Interviewer: The target is an NADH:flavin oxidoreductase/NADH oxidase N-terminal domain-containing protein from Candidatus Thorarchaeota: MVDFSEPIDIAGLEVKNRFVMPPMVRSLASEDGSVTDAVIQHYEDRSRGQVGLIIVEAAAIAWEHRIGMKNIGIHDDRLIPGLKRLADGIKAHGARAFIQINHSGSKTHFNTRYVGPSNIPVVKHKIPEPLSLEEIYDITQKFVDATRRAMEAGFDGVEIHGAHYYLLSEFLSGYTNRRNDEYGGTTKKKAKFSVEVIRAIRRELGDYPLIFRMNGVENVENGITIDEGIEIAKIIEHAGIDVLHISCVVDSTFNPGLPPVFDKESQPDFLKDYPYDSCIPIAGKIRPHVSVPVIGVGEVRDAILVKKVERDNMCDMLGIGRGLLADPYFIQKILEGHEEDIIPWKE

The starting design is an 89-residue minibinder: MKKEEYKYTFDLDDPDYYVDADADVYDYGNRKVFRFILTLKDKDGKVLDEYPYVYVKDADGKIHIKNEDIIYNDEEIKRVAKKLLKKLM

Modelled complex:
């Protein structure tokens, strides 16, 4: 039985409790990707609320491949002073500060050159161009540079975004990756880009703390099965990450380019006792196969589910998303026994 | 399963901007899935942003929102999504 109120050591960093604010894009940055006072206020409020680890929303490693309007950028050294203000603001209130670094691939809100492993769209009508080997190498260096900028800004570490059908996720998934070269086919080959990113960061930046976020399951034809998710997790761990963050695609209705699937009755037995869209039981399936701490996430809106996750021993750390948007003090209320005062998320 | 596609345009409070909406509606008999892409444009037709929305109407008639991990702040865009849902329900 896990106790999320207790500290945990990740990569030599003490985190004061095991609650995590996962990355959630809020579109509060400036038009050029600069951190604004609104961004800082948003994360400071959650840090004041006693969450142990904050992972700042996806920051663009290449500005033309950002997710959407008013995203945070980390693609240029000029952005470091604003990122430093953000990291300082989070850390001043006791949370460890990580930042998610991302390349959107073909899953972007802009009319731009879409890229991916193959020409399979994730967003309807946004047909990606397959990346060349030279482009894979160049993007690997952008992940390294983004990590260096996060370190220079004073973040405690980064999360590499390998989930949700962004670029690295597109390479991991048999739905989107149809390559016939060294970056496609077997699970090991599909993971090669992610492994190269991790290893390049390790070569340049040493033991700087790294989280990798991946889909543990993708419920779509040729998507990641739980068995393949376990295999990917082992490959990624051996590449040298410090923490795994397990996401999923249980229902492809979240992805407009994918066929919609919504069938509660076909849900595997190990998912039955959790909310339909929750990735927590998938984290529970992966956790026994790796040695690093595992973050689980999905549909945690109240203290009842928190206690259930503890009893079921599903993960080492627990991500709370929309609950923290509704109530910055969600965690403090849990820790102090004021669970009935939690402000609920309203759809 | 029956699939229908719709296109709408919505004016915004600021007349310099509007939304083009693409909607796919999937009718499974016992449930419907509404998949929207709301494209924000300036008066010259330049795309400024896109907002995916997914609604599911279950067998009991309840509406579930199945948006991605991006949590939109823009209340006017949210109102457009709700207006579109009402038109297509």
């Amino acid at each position: 039985m896990v106790d999320f109120s207790e500290p945990i050591d990740i990569a030599g960093l003490e985190v004061k409790n095991r609650f995590v604010m996962p990355p959630m894009v809020r579109s509060l940055a400036s038009e050029d990707g600069s951190v604004t006072d609104a961004v800082i206020q948003h994360y400071e409020d959650r840090s004041r609320g006693q969450v142990g680890l904050i992972i700042v929303e996806a920051a663009a490693i290449a500005w033309e491949h950002r997710i959407g309007m008013k995203n945070i950028g980390i693609h240029d050294d000029r952005l470091i002073p604003g990122l430093k203000r953000l990291a300082d603001g989070i850390k001043a209130h006791g949370a460890r500060a990580f930042i998610q670094i991302n390349h959107s691939g073909s899953k972007t809100h802009f009319n731009t050159r879409y890229v991916g492993p193959s020409n399979i769209p994730v967003v309807k009508h946004k047909i990606p161009e397959p990346l060349s080997l030279e482009e894979i190498y160049d993007i690997t260096q952008k992940f390294v540079d983004a990590t260096r900028r996060a370190m220079e800004a004073g973040f405690d570490g980064v999360e590499i975004h390998g989930a949700h059908y962004y670029l690295l996720s597109e390479f991991l998934s048999g739905y989107t990756n149809r390559r016939n070269d060294e970056y496609g086919g077997t699970t090991k080959k599909k993971a090669k880009f992610s492994v190269e990113v991790i290893r390049a960061i390790r070569r340049e930046l040493g033991d700087y703390p790294l989280i990798f976020r991946m889909n543990g399951v993708e419920n779509v034809e040729n998507g990641i099965t739980i068995d393949e998710g376990i295999e990917i997790a082992k490959i990624i761990e051996h590449a040298g990450i410090d923490v795994l963050h397990i996401s999923c695609v249980v229902d492809s209705t979240f992805n407009p380019g994918l066929p919609p699937v919504f069938d509660k009755e076909s849900q595997p037995d190990f998912l039955k006792d959790y909310p339909y869209d929750s990735c927590i039981p998938i984290a529970g399936k992966i956790r026994p196969h790796v040695s690093v701490p595992v973050i689980g996430v999905g549909e945690v809106r109240d203290a009842i589910l928190v206690k259930k996750v503890e009893r079921d021993n599903m993960c080492d750390m627990l991500g709370i998303g929309r609950g923290l948007l509704a109530d910055p003090y969600f965690i403090q209320k849990i820790l102090e026994g004021h669970e009935e005062d939690i402000i609920p998320w309203k759809e | 399963m029956k699939k229908e596609e719709y296109k709408y345009t919505f004016d915004l409070d600021d007349p310099d901007y509007y939304v083009d909406a693409d909607a796919d509606v999937y009718d499974y008999g016992n449930r419907k899935v509404f998949r929207f892409i709301l494209t924000l444009k300036d008066k010259d037709g330049k795309v400024l942003d896109e907002y995916p929305y997914v609604y599911v109407k279950d067998a009991d008639g309840k509406i579930h929102i199945k948006n991605e991990d991006i949590i939109y702040n823009d209340e006017e865009i949210k109102r457009v999504a709700k207006k579109l849902l009402k038109k297509l329900m």

Where do they meet?

Designer: The binder's strands lie against target loops bearing His109, Lys124 and Pro260, while its loop at 68–73 reaches target Val25, His164 and Arg322. Every structure and change in binding here is computed, not measured.

Interviewer: Does Arg31→Met/Ile71→Lys/Asn73→Asp undermine what the starting design does well?

Designer: No, it is predicted to keep pace, so the starting design stays. Binder position 31 loses target Phe262, and 71 loses its backbone hydrogen bonds and its packing against target Leu325 and Trp345. The contacts don't explain why this is tolerated.

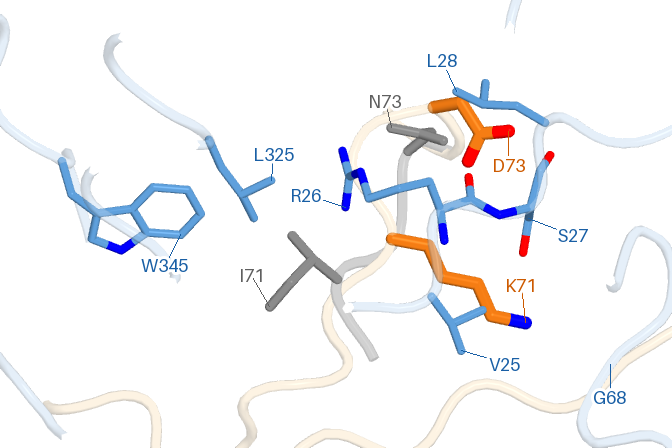
Ile71→Lys/Asn73→Asp near target Val25, Arg26 and Trp345, with old side chains gray, new ones orange and target residues blue. The close-ups each come from a single predicted structure, whose polar contacts are dashed; the text counts only contacts that most of the models share.

Interviewer: Is Tyr51→Phe expected to keep, gain or lose binding?

Designer: Likely to keep it. Neither ring makes lasting contact with the target, so the hydroxyl seems dispensable. The mutation is set aside.

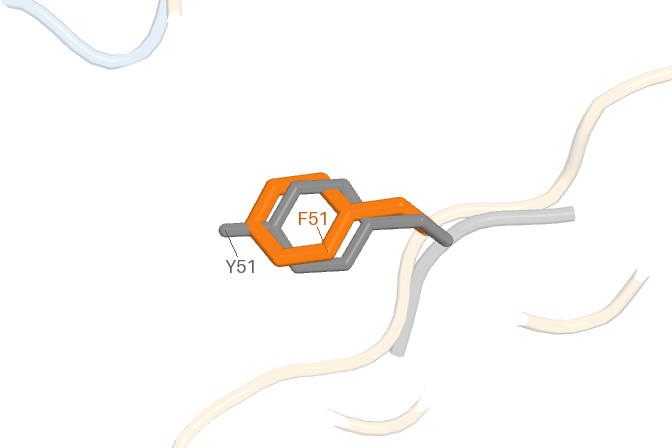
Tyr51→Phe, with no target residue close enough to draw.

Interviewer: Does the Leu48→Met variant hold on more tightly?

Designer: Seemingly not; its predicted grip stays similar, and it isn't kept. Both side chains only graze target Met69 from the fourth strand.

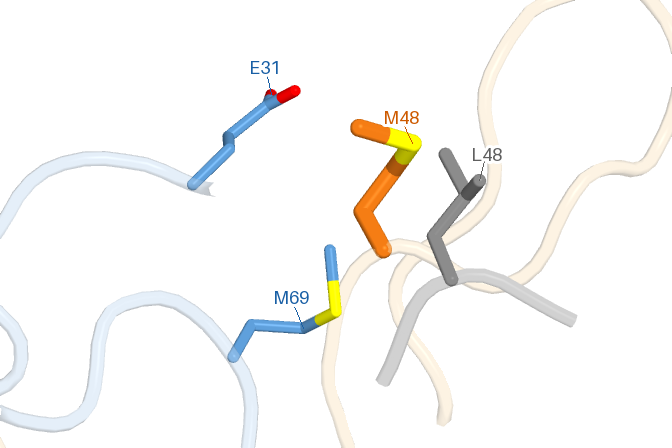
Leu48→Met near target Glu31 and Met69.

Interviewer: Does Asp24→Pro/Arg31→His/Asp49→Arg make a better or worse binder?

Designer: A worse one, by prediction, so it is dropped. The original residues engage target Lys124, Phe262 and His109, respectively. Proline might also disrupt the second strand, but the variant cannot be placed reliably, so the cause is uncertain.

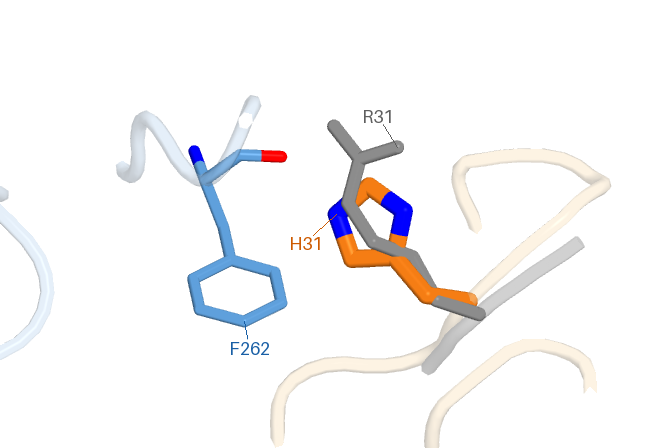
Arg31→His near target Phe262, with the variant laid onto the earlier design's pose.

Interviewer: Does Lys78→Leu undermine the design?

Designer: No, predicted binding holds level. Neither residue at this helix position steadily touches the target, and lysine stays.

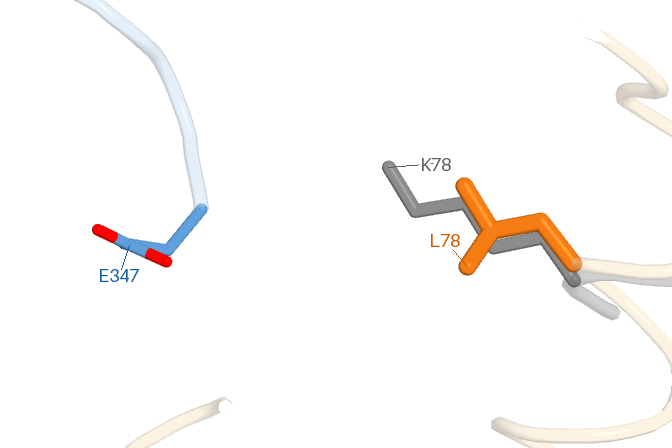
Lys78→Leu with target Glu347.

Interviewer: Should Ile65→Arg keep, gain or lose binding?

Designer: It is expected to keep it, and isn't adopted. Isoleucine, on the fifth strand, rests against target Glu347. Arginine only brushes it, forming no salt bridge despite their opposite charges.

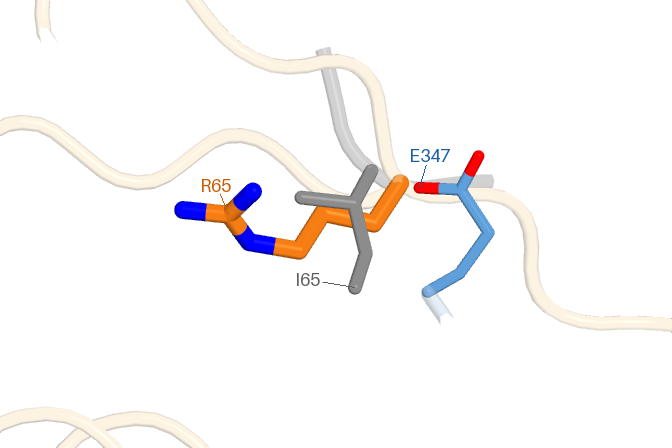
Ile65→Arg beside target Glu347.

Interviewer: Does Arg35→His/Ile71→Phe/Lys78→Glu tighten the hold?

Designer: Seemingly yes; the prediction makes it the best design so far. Binder Phe71 keeps isoleucine's packing against target Arg26, Arg322, Leu325 and Trp345 and adds Met24, so a larger ring may fill this pocket better. Binder His35 gives up arginine's hydrogen bonds to the target backbone, Glu78 makes no lasting contact, and the pose shifts. No single mutation can take the credit.

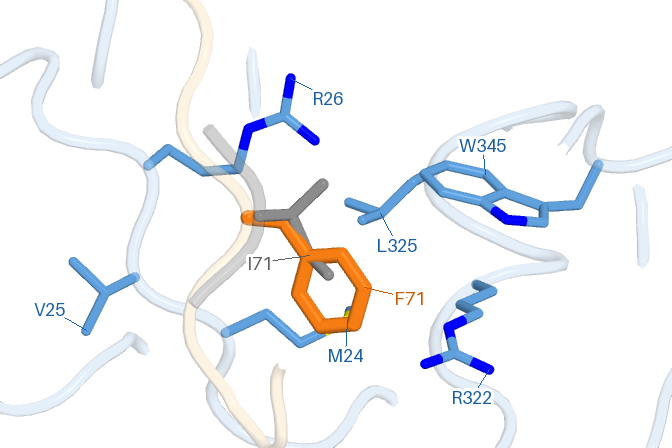
Ile71→Phe among target Met24, Arg26, Arg322, Leu325 and Trp345.

Interviewer: On that design, is Ile65→Leu better or worse?

Designer: Better, as modelled, and it carries forward. Both residues hydrogen-bond through their backbone to target Arg322 and Glu347, so the contacts leave the gain unexplained.

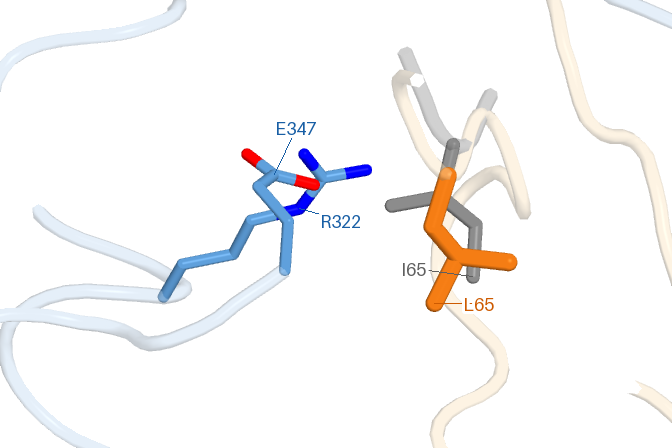
Ile65→Leu near target Arg322 and Glu347.

Interviewer: Does Asp13→Pro/His35→Ser/Pro52→Phe undermine the best design so far?

Designer: No, it is predicted to keep pace, and is set aside. Binder Phe52 adds target Val123 to proline's contact with His109, while binder position 35 stays marginal and 13 stays off the interface.

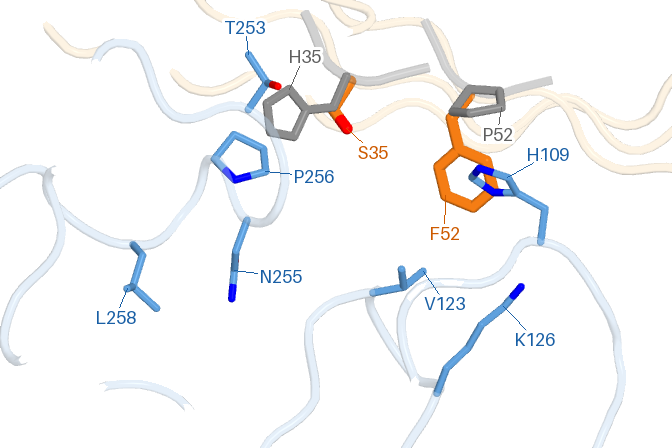
His35→Ser/Pro52→Phe near target His109, Val123 and Pro256.

Interviewer: Would Asp69→Ser keep, gain or lose binding?

Designer: It is expected to lose a great deal, so aspartate stays. Binder Asp69 hydrogen-bonds to target His164 and pairs backbones with Val25. Serine does neither, and binder Ile70 and Phe71 also lose contacts with target Val25, suggesting that aspartate positions the loop.

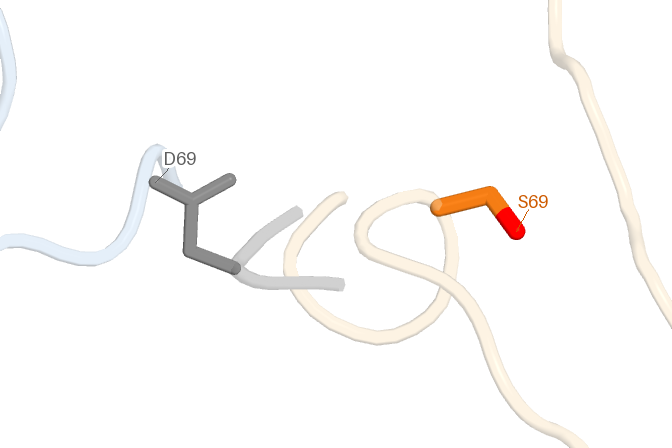
Asp69→Ser, with the old binder laid onto the new pose and no target residue close enough to draw.

Interviewer: Does Lys3→Arg/His35→Ser/Pro52→Phe grip more tightly?

Designer: In the prediction, yes, and all three are kept. Binder Phe52 reaches beyond target His109 to Val123 and Pro256. Binder Ser35 remains marginal, and Arg3 still sits near the like charge of target Lys124, which gains a salt bridge from binder Asp22. The mutations at 35 and 52 bring no gain alongside Asp13→Pro, so the difference could lie in adding Arg3 or retaining Asp13.

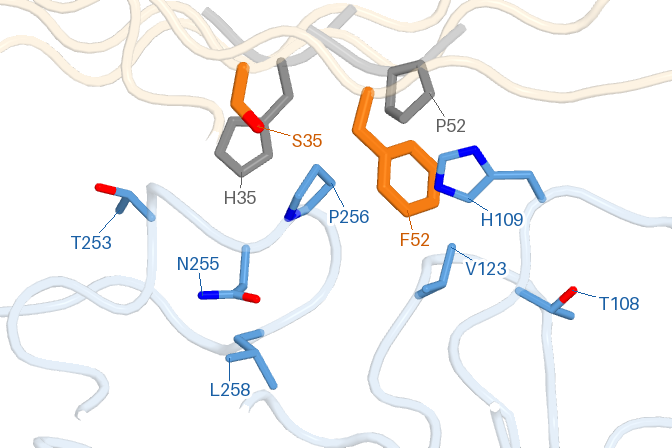
His35→Ser/Pro52→Phe near target Thr108, His109, Val123 and Pro256.

Interviewer: Is the binder better or worse with Asp69→Glu/Ile70→Val/Phe71→Tyr?

Designer: Worse, as computed, and the variant is dropped. Binder Glu69 adds hydrogen bonds to target His161 and Tyr166 and a salt bridge to Arg213, but the smaller Val70 loses target Ile67 and His109. Binder Tyr71 keeps the ring's contacts, though its hydroxyl may suit the pocket poorly. Any of the three could be responsible; extra polar contacts guarantee nothing.

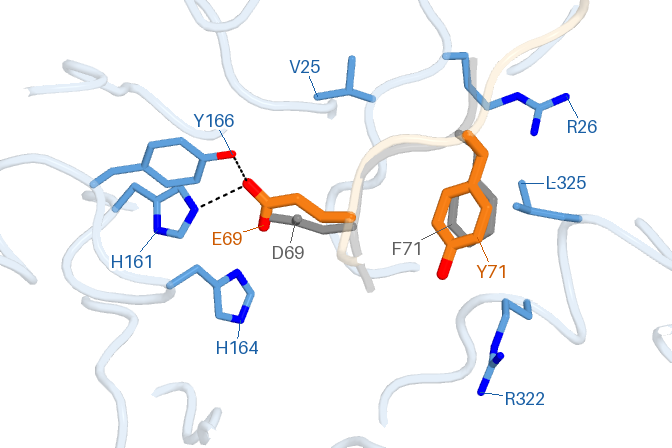
Asp69→Glu/Phe71→Tyr near target Val25, His161, His164, Tyr166 and Leu325.

Interviewer: Does Asp69→Leu undermine the best design so far?

Designer: Yes, predicted binding falls, and aspartate stays. Leucine preserves the backbone bond to target Val25 and leans on Met24 and Arg322, but loses the hydrogen bond to His164. Hydrophobic packing seems a poor substitute here.

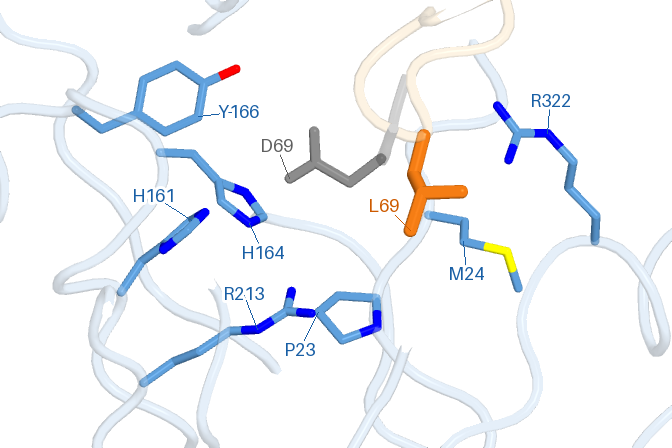
Asp69→Leu near target Met24, His164, Arg213 and Arg322.

Interviewer: Is Asp24→Tyr/Glu68→Ile/Asn73→Gln likely to keep, gain or lose binding?

Designer: A large loss is predicted, so it is discarded. Binder Tyr24 forfeits the salt bridge to target Lys124, binder Ile68 settles against target Phe254, and position 73 trades target Leu28 for Arg26. The pose shifts too. Removing two acids may hurt, but the effects cannot be separated.

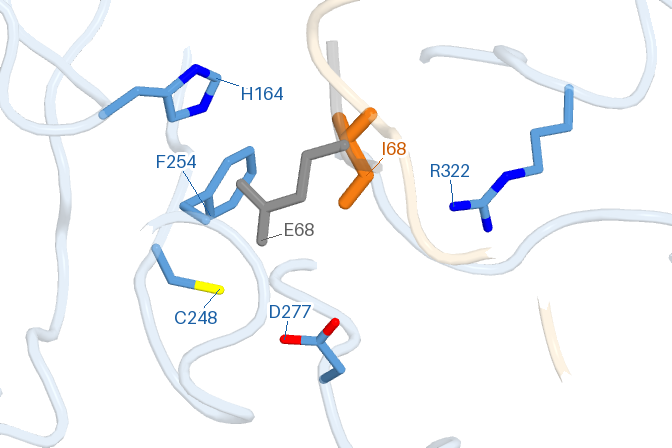
Glu68→Ile near target His164, Phe254 and Arg322.

Interviewer: Does Lys7→Leu/Asp16→Asn/Tyr26→Phe/Tyr51→Phe hold on more tightly?

Designer: Seemingly yes; modelled binding improves, and all four are kept. On the second strand, binder Phe26 keeps target Pro260 and exchanges Thr253 for Leu258 and Pro259, a nonpolar stretch that may suit a ring without a hydroxyl. Binder Tyr28 also gains a hydrogen bond to the backbone of target Pro260. The other three new residues make no lasting contact, making Phe26 a plausible but unproven cause.

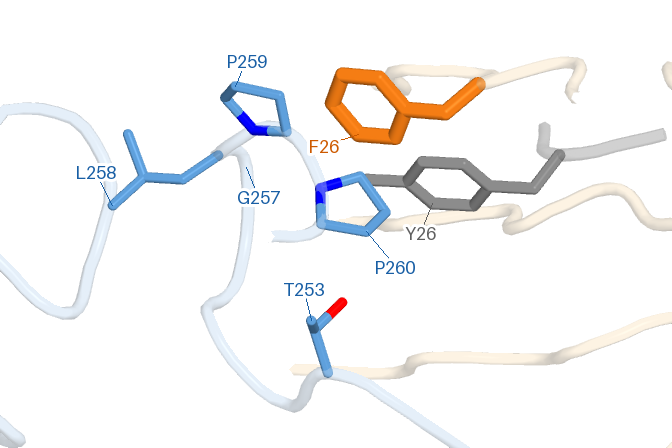
Tyr26→Phe near target Leu258, Pro259 and Pro260.

Interviewer: Which design is best overall?

Designer: That variant, predicted to bind far better than the start: MKREEYLYTFDLDDPNYYVDADADVFDYGNRKVFSFILTLKDKDGKVLDEFFYVYVKDADGKIHLKNEDIFYNDEEIERVAKKLLKKLM

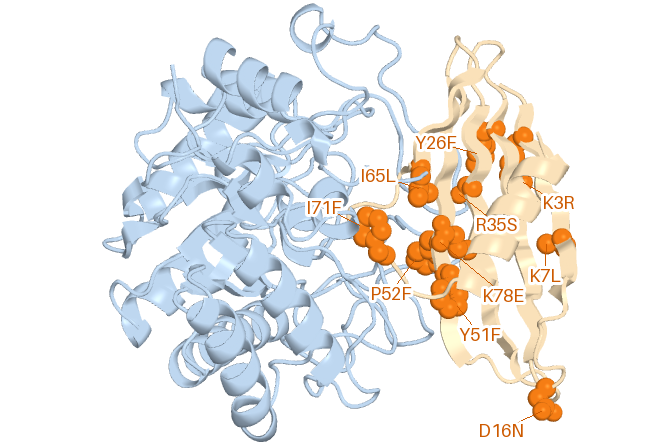
The final complex, with the target pale blue, the binder pale orange and side chains that differ from the start as orange spheres.

Interviewer: What does this target want from a binder?

Designer: The predictions favor a short acid at binder position 69, which in the final design pairs backbones with target Val25 and forms a salt bridge with Arg213. Hydrophobic Ile70 and Phe71 follow it in the binder's loop, and leucine is preferred at 65.

They also favor designs with phenylalanine at 26 against target Leu258–Pro260, phenylalanine at 52 against target His109 and Val123, and acids at 5, 22 and 24 around target Lys124. Those preferences, like the ones at 70 and 71, rest on contacts and combined mutations.

Avoid serine or leucine at 69, and be wary of combinations that remove binder Asp24 or rework 69–71 together, even when they add contacts.